The target is a YhcN/YlaJ family sporulation lipoprotein from Bacillaceae, possibly a single domain of it: MIKRTNPEPMDIINGMDEKDEKGLISKVKETVANEDTIYDVIVVKNDKKIIVAYKVKHLQRFHMKKIEKTVTEHLEEKFPKNDFIVSSDYKIFLESVRLNELLKEKDVPEKKARKKFKEIEELQKELI

The starting design is a 64-residue minibinder: MSLREVRALLKSLREAIREGELMPGKEQDYLDYLYEIMLNASPEERRILREMIRMIREYYRRQQ

Here is the predicted structure of the unmutated complex.
Amino acid sequence: MIKRTNPEPMDIINGMDEKDEKGLISKVKETVANEDTIYDVIVVKNDKKIIVAYKVKHLQRFHMKKIEKTVTEHLEEKFPKNDFIVSSDYKIFLESVRLNELLKEKDVPEKKARKKFKEIEELQKELI
Amino acid sequence: MSLREVRALLKSLREAIREGELMPGKEQDYLDYLYEIMLNASPEERRILREMIRMIREYYRRQQ
């Protein structure tokens, strides 16, 4: 089965080299997508903070705690300069997709995008 | 969901219980998921799903 990946991850860019930022997001997404237990991934970045939200396969529904730990450990090992917010929660996934779609719109204010990112981060803290 | 998939789900649940991987506070979420599958399940699939429901309830009862 071909893994489905939502639209290309978008980054909230703070004036740095876009090629390096896009490469980082792609590497993060690839790292998570290589997990056989995961079938969908959304990645959104704000400075050093990266939200990684994913869906697990039906057969893995009872193992979400272990998968989240494994994903977090892999990401922290491979990308030690970033802070990861890792979630298998479907609401976090949907909000991250909505932020990603917002970033595709023309003339999106940076403050609006950063505010939405922080709202998703706070939502994750409330769910755990 | 096919009988094969339901049997695989039972195996996954047994492994999760053995390893203590069921999330605290998620009992009803797991039960709701299984009840959803039961809506269109064959008699054989329903028997397996009911066993899984009992296993989940016992796991959380022991946590109290």
């Amino acid at each position: 089965m071909i893994k489905r990946t939502n639209p290309e991850p978008m980054d909230i860019i703070n004036g740095m080299d876009e090629k390096d930022e896009k490469g980082l997001i792609s590497k993060v997404k690839e790292t998570v997508a290589n997990e056989d237990t995961i079938y969908d991934v959304i990645v959104v970045k704000n400075d050093k903070k990266i939200i990684v939200a994913y869906k697990v396969k039906h057969l893995q529904r009872f193992h979400m705690k272990k998968i989240e730990k494994t994903v977090t450990e892999h990401l922290e090992e491979k990308f030690p300069k970033n802070d990861f917010i890792v979630s298998s929660d479907y609401k976090i996934f949907l909000e991250s997709v909505r932020l990603n779609e917002l970033l595709k719109e023309k003339d999106v204010p940076e403050k609006k995008a950063r505010k939405k990112f922080k709202e998703i981060e706070e939502l994750q803290k409330e769910l755990i | 969901m096919s009988l094969r998939e339901v049997r695989a789900l039972l195996k996954s649940l047994r492994e999760a219980i053995r390893e203590g991987e069921l999330m605290p506070g998620k009992e009803q979420d797991y039960l709701d998921y299984l009840y959803e599958i039961m809506l269109n399940a064959s008699p054989e699939e329903r028997r397996i799903l009911r066993e899984m429901i009992r296993m989940i309830r016992e796991y959380y009862r022991r946590q109290q």

The site comprises the target's helical residues H58, L59, R61, M64, K65, K66 and E68, and its loop residues F62, H63, S88 and D89. The binder has three helices. At the start, its first helix lies along target L59, F62 and H63, the following loop reaches K65 and K66, and the second helix meets H58 and R61. All three helices touch target F62. Every structure and outcome here is a computational prediction, and none comes from an experiment.

## Design 1: E21D

The mutation E21D is predicted to stabilize the complex. In the binder's loop, aspartate keeps glutamate's hydrogen bond to target H63 and its contact with H63 and K66, and adds a hydrogen bond to the K66 backbone. Binder E19 also gains a salt bridge to K66. The shorter acid may seat the loop better against this basic patch. This design becomes the current lead.

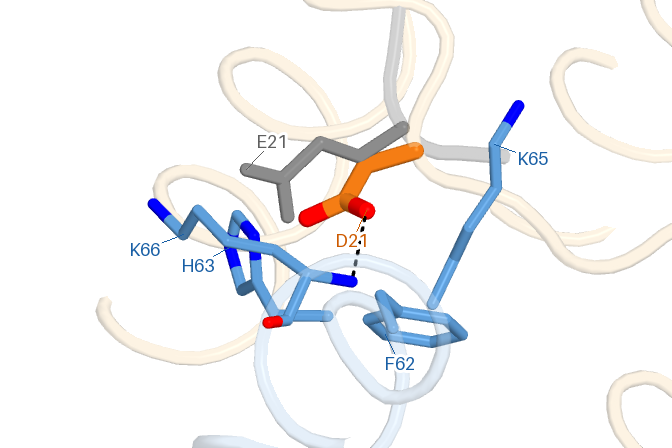
E21D beside target F62, H63, K65 and K66, with the old side chain gray, the new one orange and target residues blue. Throughout, dashed lines are the polar contacts of just the one model drawn; the text counts only contacts that most of the models share.

## Design 2: A8V

With A8V, predicted binding is essentially unchanged. Alanine in the first helix rests against target L59, whereas the larger valine only grazes it, and binder S12 loses its hydrogen bond to the L59 backbone. Extra bulk seems to offer nothing here, and alanine stays.

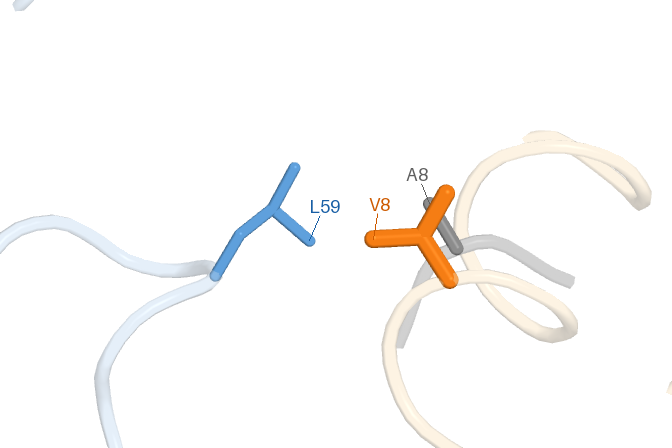
A8V with target L59.

## Design 3: M52W

M52W scores far below the current lead. Methionine reaches from the third helix to target F62, but with tryptophan the complex has no reliable predicted arrangement. A rigid double ring probably cannot fit where a flexible chain did. The mutation is dropped.

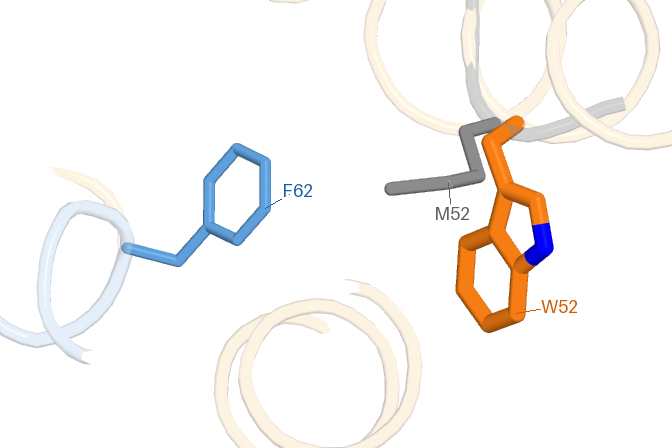
M52W, overlaid on the earlier design's pose, with target F62.

## Design 4: M1D

M1D is expected to reduce affinity. The binder's N-terminal methionine lies against target H58 in the current lead, and the aspartate variant cannot be placed with confidence. A short, charged side chain may be a poor substitute for nonpolar contact with the histidine ring. M1 is retained.

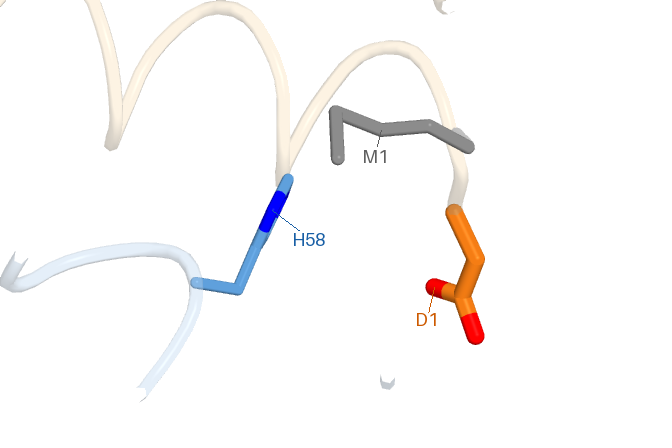
M1D, superimposed on the earlier design's pose, with target H58.

## Design 5: Y33F

Y33F improves predicted binding. Tyrosine in the second helix hydrogen-bonds to target H58 and leans on H58 and R61. Phenylalanine gives up the bond, keeps both packing contacts and also reaches F62, while binder A8 loses contact with target L59. Fuller nonpolar packing plausibly outweighs the missing hydroxyl in this setting. The current lead now carries E21D and Y33F.

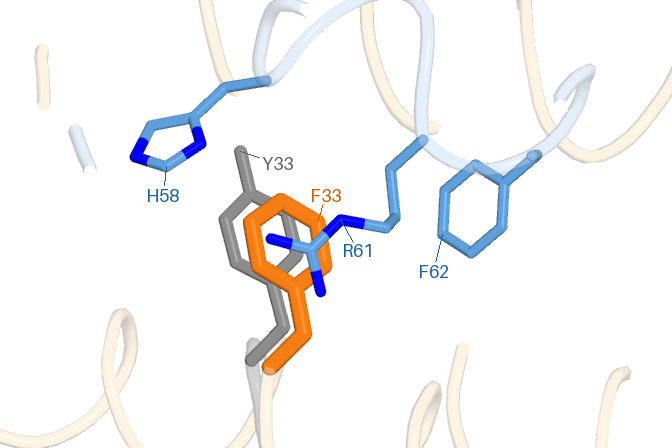
Y33F among target H58, R61 and F62.

## Design 6: L22K

L22K is predicted to destabilize the complex severely. The loop leucine sits against target F62, and lysine leaves the binder without a dependable pose. The likely cost is a charge placed in the nonpolar surroundings of F62, close to the target's own positive K65. Leucine is kept.

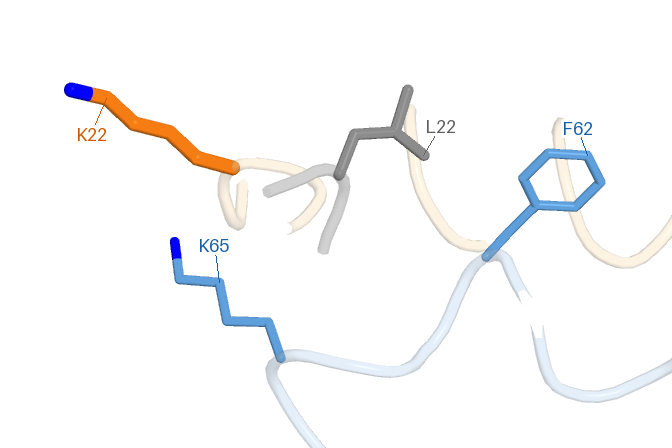
L22K, laid onto the earlier design's pose, with target F62 and K65.

## Design 7: L9E

L9E is expected to hurt badly. Leucine in the first helix makes a hydrophobic contact with target L59, and the glutamate variant yields no trustworthy placement. Although the site is rich in basic residues, this position faces a hydrocarbon side chain, where a carboxylate would probably lose water without finding a partner. The mutation is discarded.

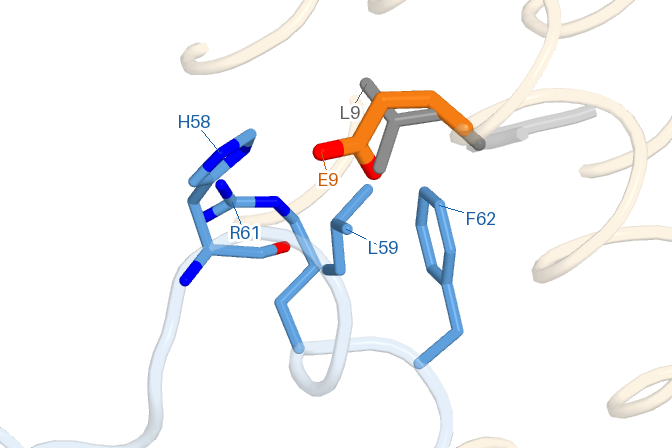
L9E near target H58, L59, R61 and F62.

## Design 8: Y30N

Y30N is expected to enhance affinity. Tyrosine in the second helix lies against target R61 and F62. Asparagine still touches F62 and now hydrogen-bonds to R61, although binder S12 loses its backbone bond to target H63. A compact amide that can accept a hydrogen bond appears to suit the arginine better than a large ring. Y30N joins the current lead.

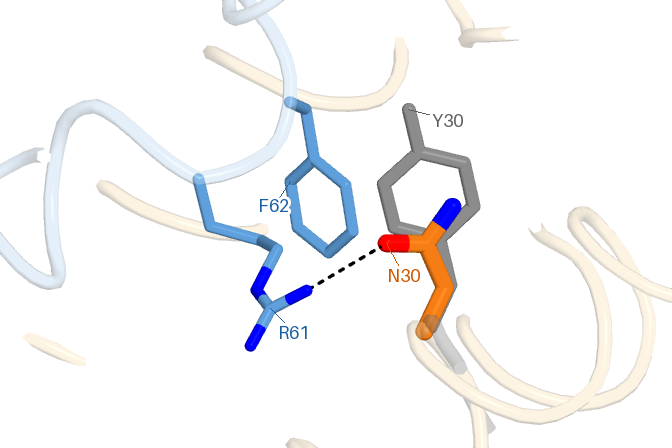
Y30N with target R61 and F62.

## Design 9: L13K

Predicted binding is sharply reduced by L13K. This first-helix leucine is part of the cover over target F62, and with lysine no convincing binding mode emerges. As at binder position 22, burying a charge beside the aromatic ring is the probable cause. L13 stays.

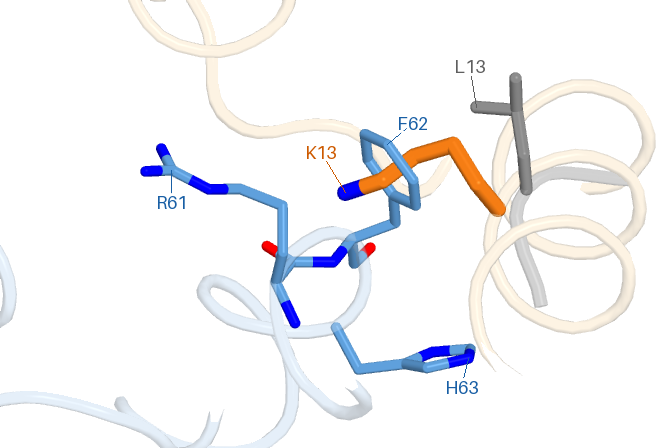
L13K, overlaid on the earlier design's pose, with target R61, F62 and H63.

## Design 10: D21E

The reversion D21E scores about level with the current lead. Glutamate loses the hydrogen bond to target H63, but keeps the contact with K66 and the bond to its backbone, and also touches K65. Both acids reach the K66 backbone here, which may explain why aspartate's earlier advantage disappears. The current lead keeps D21.

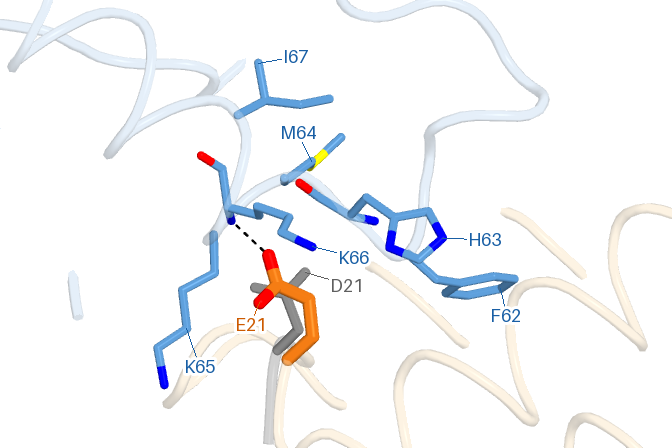
D21E alongside target F62, H63, M64, K65, K66 and I67.

## Design 11: F33T

F33T is expected to reduce affinity greatly. Phenylalanine spans target H58, R61 and F62, while threonine reaches only R61, to which it hydrogen-bonds. Neither that bond nor relief of the like-charge approach between binder D29 and target D89 compensates. The position seems to need the broad surface of a ring, and F33 is retained.

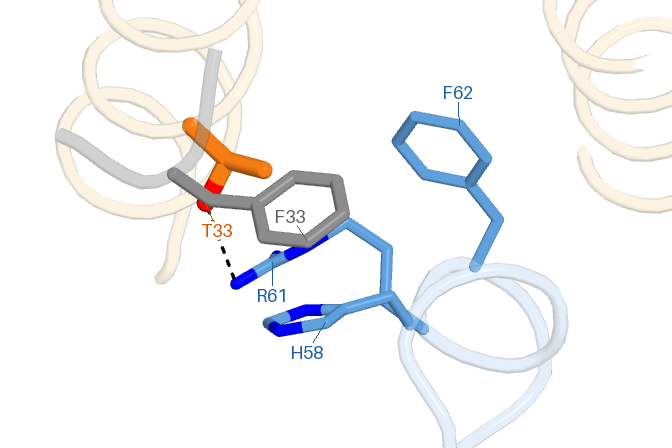
F33T with target H58, R61 and F62.

## Design 12: S12G

S12G leaves predicted binding about the same. In the current lead, this first-helix serine hydrogen-bonds only to target H63. Glycine merely brushes F62 and H63, but binder E5 comes into contact with target L59, perhaps offsetting the loss. Serine stays.

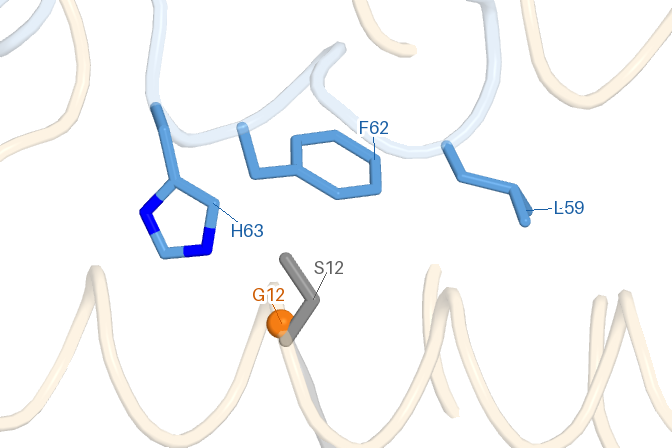
S12G near target L59, F62 and H63.

## Design 13: R14K

R14K is expected neither to help nor to hurt. Neither side chain makes a persistent contact with the target from this position in the first helix, and the exchange preserves the positive charge. The current lead is unchanged.

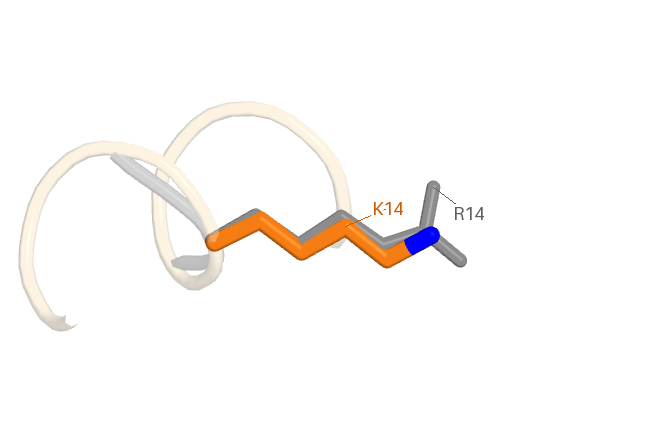
R14K, with no target residue close enough to be drawn.

## Design 14: E19K and D29E

Together, E19K and D29E score below the current lead. Lysine at the end of the first helix forfeits the salt bridge that E19 made with target K66. In the second helix, E29 gains a salt bridge to target R61 but remains close to the similarly charged D89, and binder N30 loses its hydrogen bond to R61. The new ion pair may simply displace an existing interaction, though the effects of the mutations cannot be separated. Neither is kept.

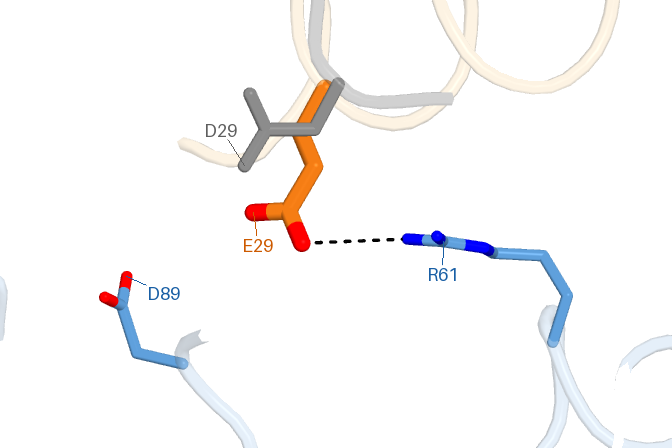
D29E with target R61 and D89.

## Design 15: L22I and F33Y

The combination of L22I and F33Y is predicted to stabilize the complex. Isoleucine preserves the loop's contact with target F62. Tyrosine restores the hydrogen bond to H58 and still rests on R61, but gives up packing with H58 and F62. Elsewhere, binder M1 meets target H58, A8 meets L59, and S12 bonds to the L59 backbone again, while binder G20 loses its backbone bond to target K65.

The gain may reflect a reseating of the first helix, and neither mutation can be credited alone. Since Y33F was favorable earlier, the choice of ring may depend on its neighbors. Both mutations enter the current lead.

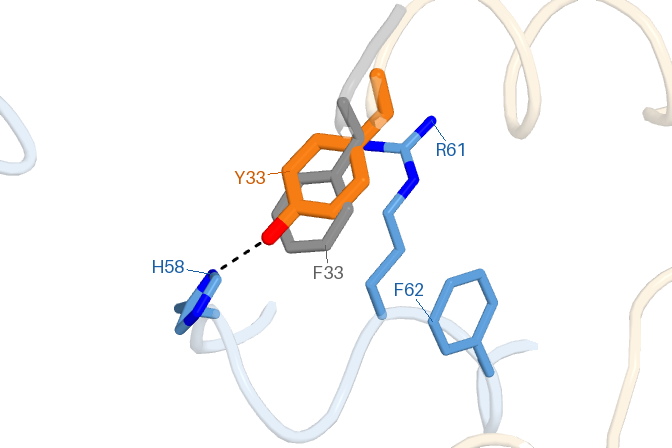
F33Y beside target H58, R61 and F62.

## Design 16: I17V and I22L

Predicted binding is reduced when I17V is paired with I22L. Position 17, in the first helix, makes no lasting target contact with either residue, and position 22 touches target F62 with both. However, binder D21 exchanges its backbone-to-backbone bonds with target M64 and K65 for a bond to the K66 backbone, and binder A16 loses contact with target H63. This suggests a shifted loop, which either mutation could cause. Both are dropped.

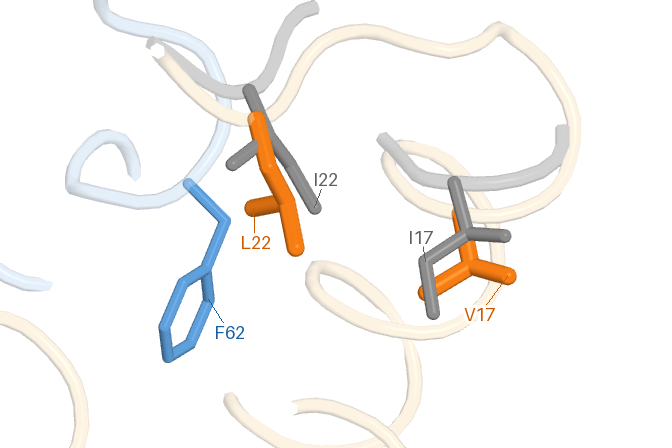
I22L and I17V with target F62.

## Design 17: K11A and S12G

K11A with S12G is expected to hurt. Position 11 has no stable target contact before or after. S12, however, now hydrogen-bonds to the target's L59 backbone and to H63, the latter through both side chain and backbone, whereas glycine scarcely reaches F62 and H63. Binder A8 loses target L59, and A16 and D21 lose interactions with H63, although G20 regains its bond to K65. Serine may matter more in this lead than it did in design 12, but K11A could contribute. Neither is adopted.

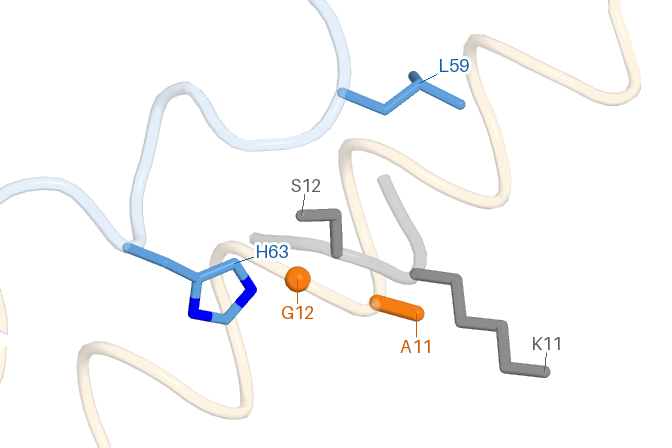
S12G and K11A with target L59 and H63.

## Design 18: S12G and E45Q

S12G combined with E45Q scores far below the current lead. Glycine again removes the serine's bonds to target L59 and H63. Binder A16 loses H63, and D21 trades its backbone pairing with target M64 and K65 for a bond to the K66 backbone. Position 45, in the third helix, does not engage the target with either residue, so the contacts leave unclear why the drop is larger than in design 17. Both mutations are set aside.

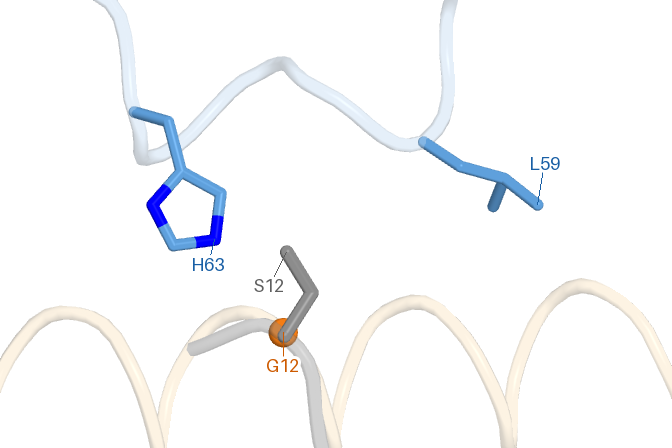
S12G with target L59 and H63.

## The final design and what the target favors

The best design overall is design 15: MSLREVRALLKSLREAIREGDIMPGKEQDNLDYLYEIMLNASPEERRILREMIRMIREYYRRQQ

It differs from the start by E21D, L22I and Y30N, with position 33 back at tyrosine. It scores far above the starting design, and its interface is predicted with confidence.

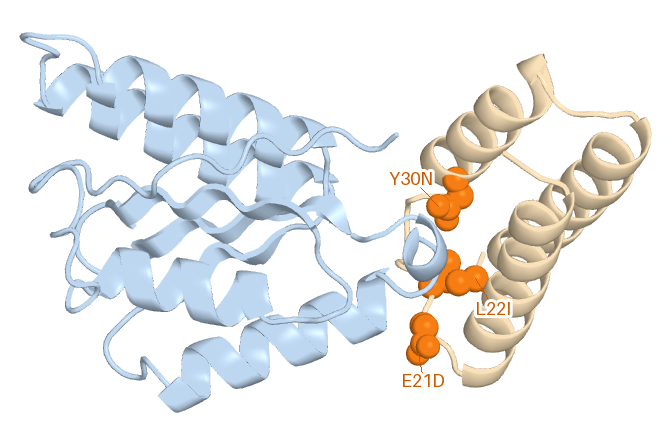
The final complex, with the target pale blue, the binder pale orange and side chains that differ from the start as orange spheres.

The predictions favor a nonpolar enclosure for target F62, supplied by binder L9, L13, A16, I22 and I56. Binder A8 and L9 cover target L59, and M1 rests on H58. They disfavor charge at binder positions 1, 9, 13 and 22, and the bulk of tryptophan at 52. Position 33 is best served by an aromatic ring against target R61, with phenylalanine or tyrosine preferred according to context and threonine strongly disfavored.

Around this center, the predictions favor small polar side chains: serine at binder position 12 for the target's L59 backbone and H63, asparagine at 30 for R61, and an acid at 21 for the stretch from H63 to K66. In the final model, binder M23 also lies across target M64, K65 and E68, and binder K26 forms a salt bridge with target D89, though neither was varied. An added hydrogen bond or salt bridge does not ensure better predicted binding, and the favored designs place such bonds while keeping F62 covered.